Scientist: An arginine on a loop of this target, an ATP-dependent DNA ligase from an uncultured Sphingosinicella, sits among the aspartates of an antibody Fv.

The target: MISLNRTGCNRWVVLTRRYALKFPRPTSWRDFLVGLRNNLNEARDGNLSGRCPVIAKAPLGFAIVMPRARILTEIEFAGFDYHGFCREHKVQAEPKPDSFGVVAGRVVAVDYGW

The starting Fv: VH: QVQLQESGPGLVKPSETLSLTCTVSGGSINNIFIDWGWIRQPPGKGLEWIGSIDSSGGADYNPSLKSRVTISVDTSKNQFSLKMNSMTAADTAVYYCARDLPGFDPEVPGGITEDEDYWGQGTLVTVSS VL: QSALTQPPSVSGAPGQRVAISCTGSSADIGLRLAVHWYQQLPRTAPKLLIYGNSNLMSGVPDRFSGSQSGTSASLVITGLQPEDEADYFCQSYIILEDLTVFGTGTKVTVL

Modelled complex:
Amino acid sequence: MISLNRTGCNRWVVLTRRYALKFPRPTSWRDFLVGLRNNLNEARDGNLSGRCPVIAKAPLGFAIVMPRARILTEIEFAGFDYHGFCREHKVQAEPKPDSFGVVAGRVVAVDYGW
Amino acid sequence: QVQLQESGPGLVKPSETLSLTCTVSGGSINNIFIDWGWIRQPPGKGLEWIGSIDSSGGADYNPSLKSRVTISVDTSKNQFSLKMNSMTAADTAVYYCARDLPGFDPEVPGGITEDEDYWGQGTLVTVSS
Amino acid sequence: QSALTQPPSVSGAPGQRVAISCTGSSADIGLRLAVHWYQQLPRTAPKLLIYGNSNLMSGVPDRFSGSQSGTSASLVITGLQPEDEADYFCQSYIILEDLTVFGTGTKVTVL
């Protein structure tokens, strides 16, 4: 149903079946401000190719909403042309499965606002 | 061209269980990013969302109906189904199956195409002794 | 549960402008709702007119338009025609609960 993913450095993620909601981490002012920046960058860039879209947002970066992506497995990432993808779409994403997911049958970056 | 068709009984006795099936043709239901929904409309009244399901079996339900509704999916038959227990006269309605549209702007990369209006014709279910 | 509120009916003469509001609850703090609009002719299934607030489906006349502001959305028909007489529903979502929500419905009458 609803789960909270607290593993990200600067944001907490609330997961529903359909959506991922991203909030700045409240644990320190530094983490909070970086989380706001990441949300604002993703909200600005969410319409660009290769990116998981931002479908709703709160003012000032306090929250963003993305469709819930299925995160790539280790096996899927091993066969994924990460460098080609990032070059083609001009997206900045870490080279790990957690940075990519599948939405509507297409691979997209899910953490690209840093 | 994707098409949806409801099938099931048109008459259900009070307190019995309604069982409806939606068959999808012209496309595959096996896409975990697409939700398939059940909506009903009592005669002369508005639309009420019953619930939605994805191909993995993940489902959400209208809280007012959740205690007596189950939606299931059978990807091998390209079908999804509705069961609603304890039917009453208030449950008399036209029942539709449909693609539950995503809540995001289709102009955004990864959005839906403009031609994805997938509703069935509807089937009237009357609850009467 | 939250429902989207629409006026029960609106009317206009041919050629006039009518507007239908769709107002959500305040449950989604600071978030903008994506709104879809359906037309339902008598004894037929609803048909999608406008998706994602303002995007017209293929084949829909450009006298139909949609917009959204805050928790409210609007469907506007300019140059009303007799064939526009139908029921109109908005649809949106309660994001945190994964719920789909329909509006209460508006009957458009052409005088």

Colleague: That is R17, numbering sequentially along each chain. All structures and changes in binding here are computed, and no measurement has confirmed them.

Scientist: Heavy A59 grazes target R17. What would you expect A59Y to do to binding?

Colleague: Probably nothing. Tyrosine also just brushes R17, apparently adding little.

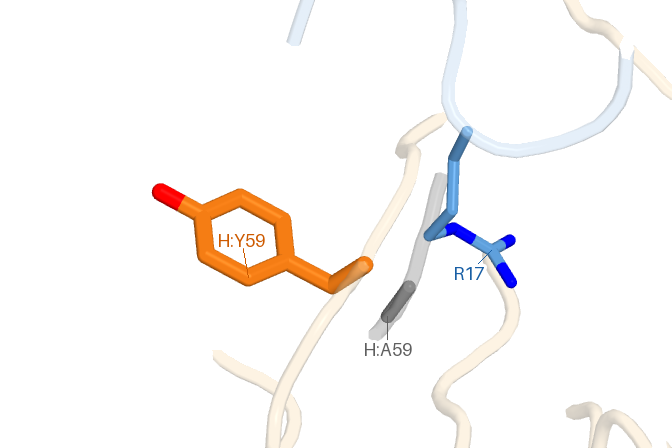
Heavy A59Y near target R17, with the old side chain gray, the new one orange and target residues blue. Each close-up shows one of several predicted models, with close polar atoms joined by dashes; some don't hold up in repeat predictions, and the text doesn't count them.

Scientist: Heavy F104 rests on target I55 and P67, and heavy G110 skims V103, A104 and R106. Weaker or stronger with F104H+G110H?

Colleague: Much weaker, as predicted, with no reliable pose. Histidine may be too polar for that hydrophobic patch, or too bulky in place of glycine; either replacement could be responsible.

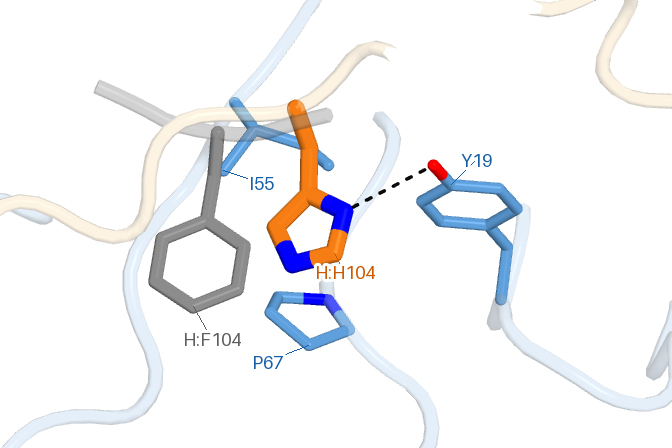
Heavy F104H beside target Y19, I55 and P67.

Scientist: Heavy D54 forms a salt bridge with target R17. What is the net effect of D54S?

Colleague: A large predicted loss, leaving the binder's placement uncertain. Serine is shorter and uncharged, so it presumably cannot hold the arginine as a carboxylate does.

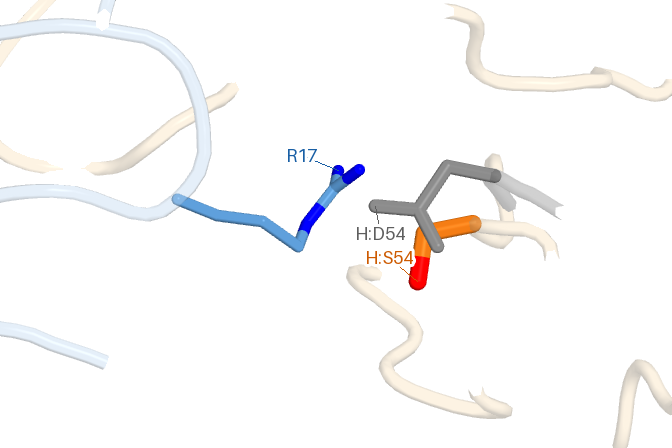
Heavy D54S beside target R17.

Scientist: Heavy I32 lies against target R70. What do you expect from I32D?

Colleague: Probably stronger binding, and this becomes the working design. Aspartate only grazes R70, V102 and A104, but the pose shifts and heavy D105 gains a salt bridge with target R106. A polar residue may suit this edge better.

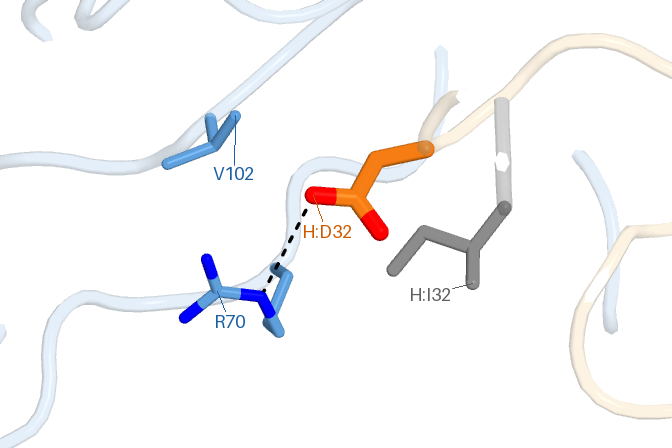
Heavy I32D near target R70 and V102.

Scientist: Given those light contacts, is heavy D32S weaker or stronger?

Colleague: Neither, by prediction. Serine brushes target A104 and G105, so the charge seems dispensable. D32 stays.

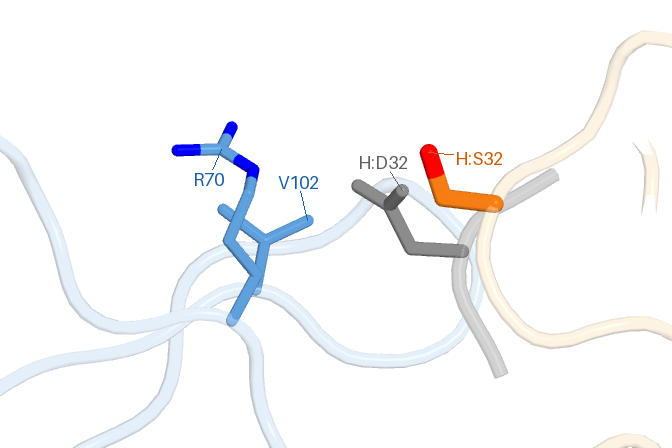
Heavy D32S near target R70 and V102.

Scientist: Light I95 nestles against target Y19, L21 and V65. What is the net effect of I95Q?

Colleague: A large computed loss, and no dependable pose. Those strand residues form a hydrophobic surface, which would likely leave a buried amide short of hydrogen-bond partners.

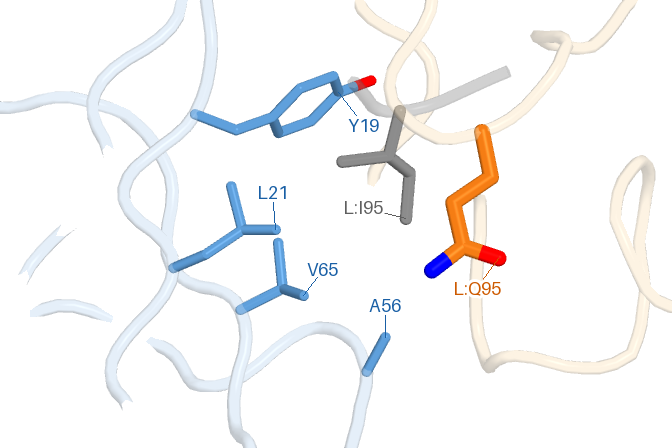
Light I95Q among target Y19, L21, A56 and V65.

Scientist: At that same patch, what would light I95L do?

Colleague: Probably weaken binding. Leucine reaches the same residues, but the bridge from heavy D105 to target R106 goes, as does a hydrogen bond from heavy S52 to R18. Isoleucine's shape seems to matter alongside its hydrophobicity.

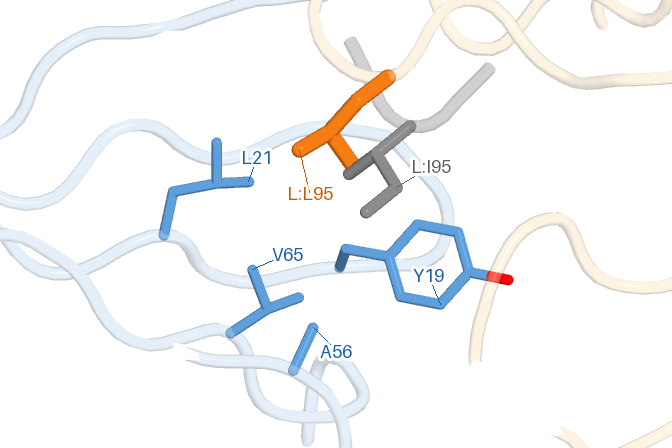
Light I95L among target Y19, L21, A56 and V65.

Scientist: Back to heavy D32, at the fringe of target R70, V102 and A104. Weaker or stronger with D32V?

Colleague: Far weaker in the prediction, without a trustworthy pose. Aspartate and serine both fare better than isoleucine or valine, suggesting this position dislikes branched hydrophobic side chains. The contacts don't explain why valine costs so much.

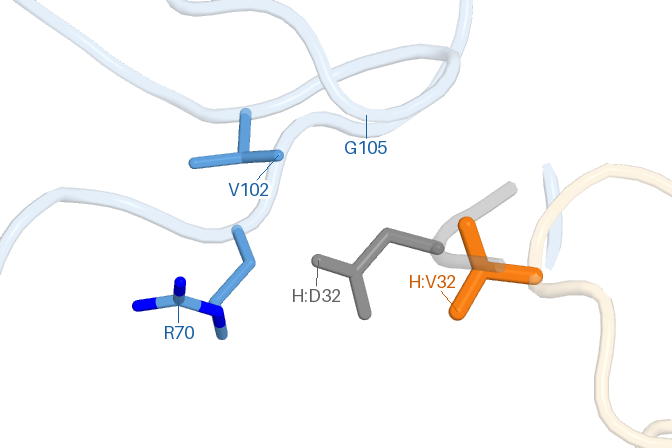
Heavy D32V near target R70, V102 and G105.

Scientist: Heavy L101 has no lasting contact with the target. What is the net effect of L101V?

Colleague: A predicted loss. Valine makes no stable contact either, but heavy F104 trades target I55 for V103, and heavy S52 loses its bond to R18. Leucine may support the shape of the heavy CDR3 loop.

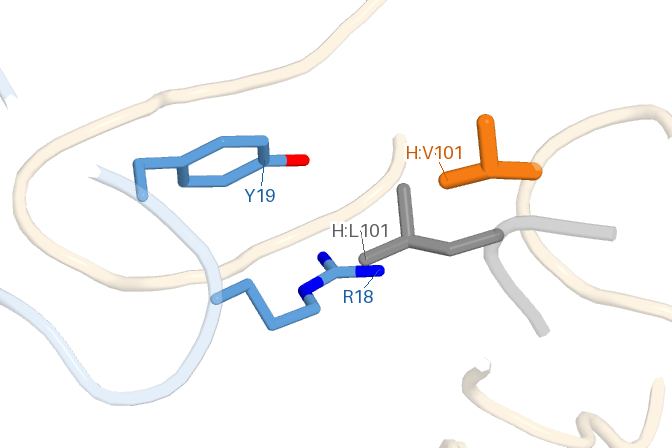
Heavy L101V near target R18 and Y19.

Scientist: Heavy A59 skims target R17, and light T100 hydrogen-bonds to R18. What do you expect from heavy A59S + light T100N?

Colleague: Probably much weaker binding. Serine still skims R17, but asparagine lets go of R18. Hydrogen bonds from heavy S52 to R18 and light D98 to target T16 also vanish. A loosened hold on this loop is plausible, though neither replacement can be blamed individually.

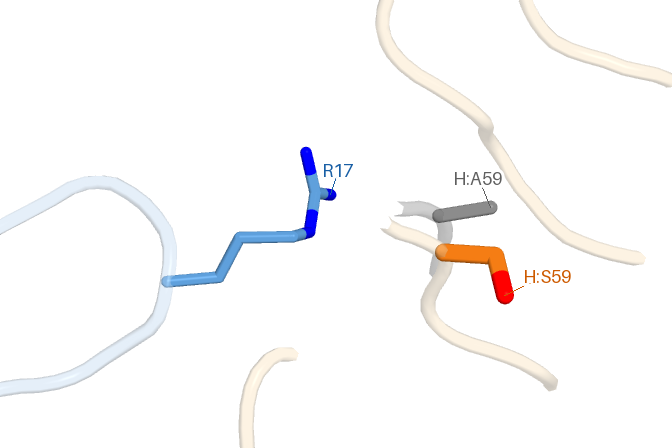
Heavy A59S beside target R17.

Scientist: Heavy D35 forms salt bridges with target R17 and R18. Weaker or stronger with D35N?

Colleague: Predicted weaker. Asparagine hydrogen-bonds to R17, but the salt bridges are gone, along with heavy S52's bond to R18. Since the side chains are similar in size, the missing charge is the likely cause.

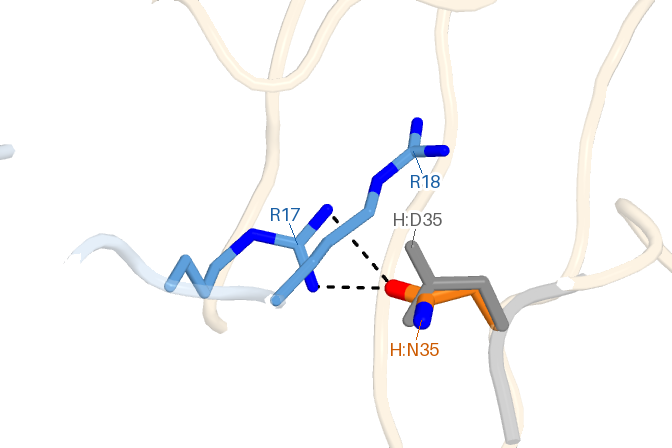
Heavy D35N beside target R17 and R18.

Scientist: In the working design, heavy V108 has no persistent contact, and heavy P109 just brushes target N47. What is the net effect of V108I+P109L?

Colleague: A predicted gain, and both are carried forward. Both new residues press on target P53, while L109 also reaches V103 and makes a backbone hydrogen bond with R106. Added hydrophobic contact, and a backbone NH that proline lacks, may outweigh losing the heavy D105 bridge and S52 bond. The credit belongs to the pair.

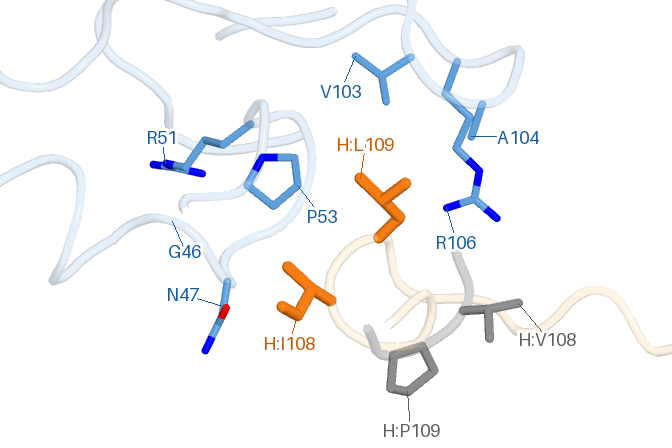
Heavy V108I+P109L near target N47, P53, V103 and R106, with the old binder laid onto the new pose.

Scientist: Light D98 lies along target T16, R17 and R18, hydrogen-bonding to T16 and the arginines' backbone. What would D98E do?

Colleague: Probably strengthen binding, so it joins the working design. Glutamate keeps the bond to R17's backbone and lies against I2 and T16. Its extra reach may help, but it gives up the other hydrogen bonds, so the contacts explain the gain only partly.

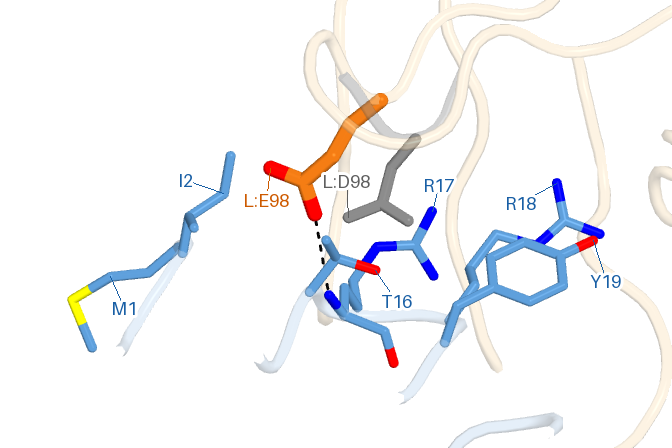
Light D98E near target I2, T16, R17 and R18.

Scientist: Light L31 covers target A56, K57, A58 and V65. Weaker or stronger with L31E?

Colleague: Weaker, as modelled. Glutamate holds no steady contact, even with the lysine. This stretch appears to offer nonpolar packing rather than a charge partner, so leucine stays.

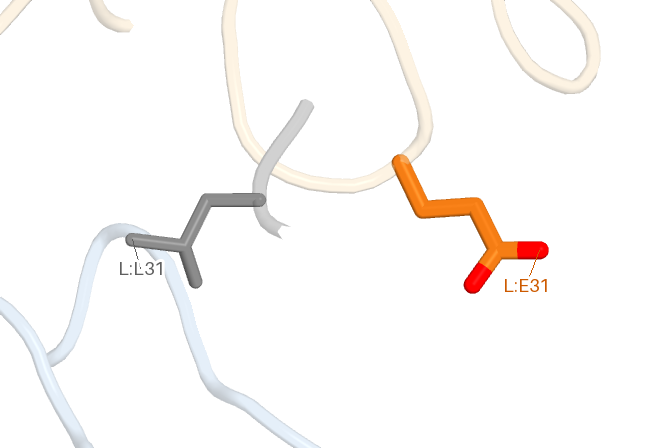
Light L31E, with the old binder laid onto the new pose and no target residue close enough to draw.

Scientist: Which design comes out best overall?

Colleague: The one with heavy I32D+V108I+P109L and light D98E. It is predicted to bind far better than the start, with a confidently modelled interface.

Its sequence: VH: QVQLQESGPGLVKPSETLSLTCTVSGGSINNDFIDWGWIRQPPGKGLEWIGSIDSSGGADYNPSLKSRVTISVDTSKNQFSLKMNSMTAADTAVYYCARDLPGFDPEILGGITEDEDYWGQGTLVTVSS VL: QSALTQPPSVSGAPGQRVAISCTGSSADIGLRLAVHWYQQLPRTAPKLLIYGNSNLMSGVPDRFSGSQSGTSASLVITGLQPEDEADYFCQSYIILEELTVFGTGTKVTVL

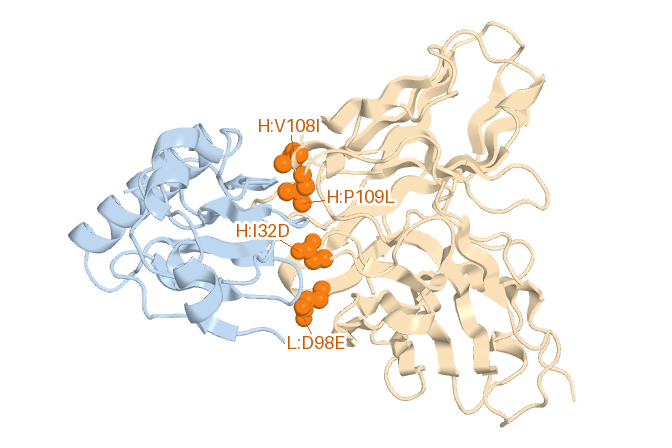
The final complex, with the target pale blue, the binder pale orange and the changed side chains as orange spheres.

Scientist: So what does this target want from a binder?

Colleague: The predictions favor carboxylates around target R17 and R18. Heavy D35 and D54 suffer when neutralized, and heavy D60 and D100 also form salt bridges there, though no step tests them. Nearby, light 98 does better as glutamate.

On the strands and adjoining loops, they favor hydrophobic side chains: light I95 on target Y19, L21 and V65, light L31 on A56 through A58, heavy F104 on Y19, I55 and P67, and the heavy I108 and L109 pair around P53. Heavy 32 is best small and polar, and heavy 101 prefers leucine to valine.

They argue against polar replacements on the hydrophobic patches, branched hydrophobic residues at heavy 32, and assuming that a similar side chain, such as leucine at light 95, will fit equally well.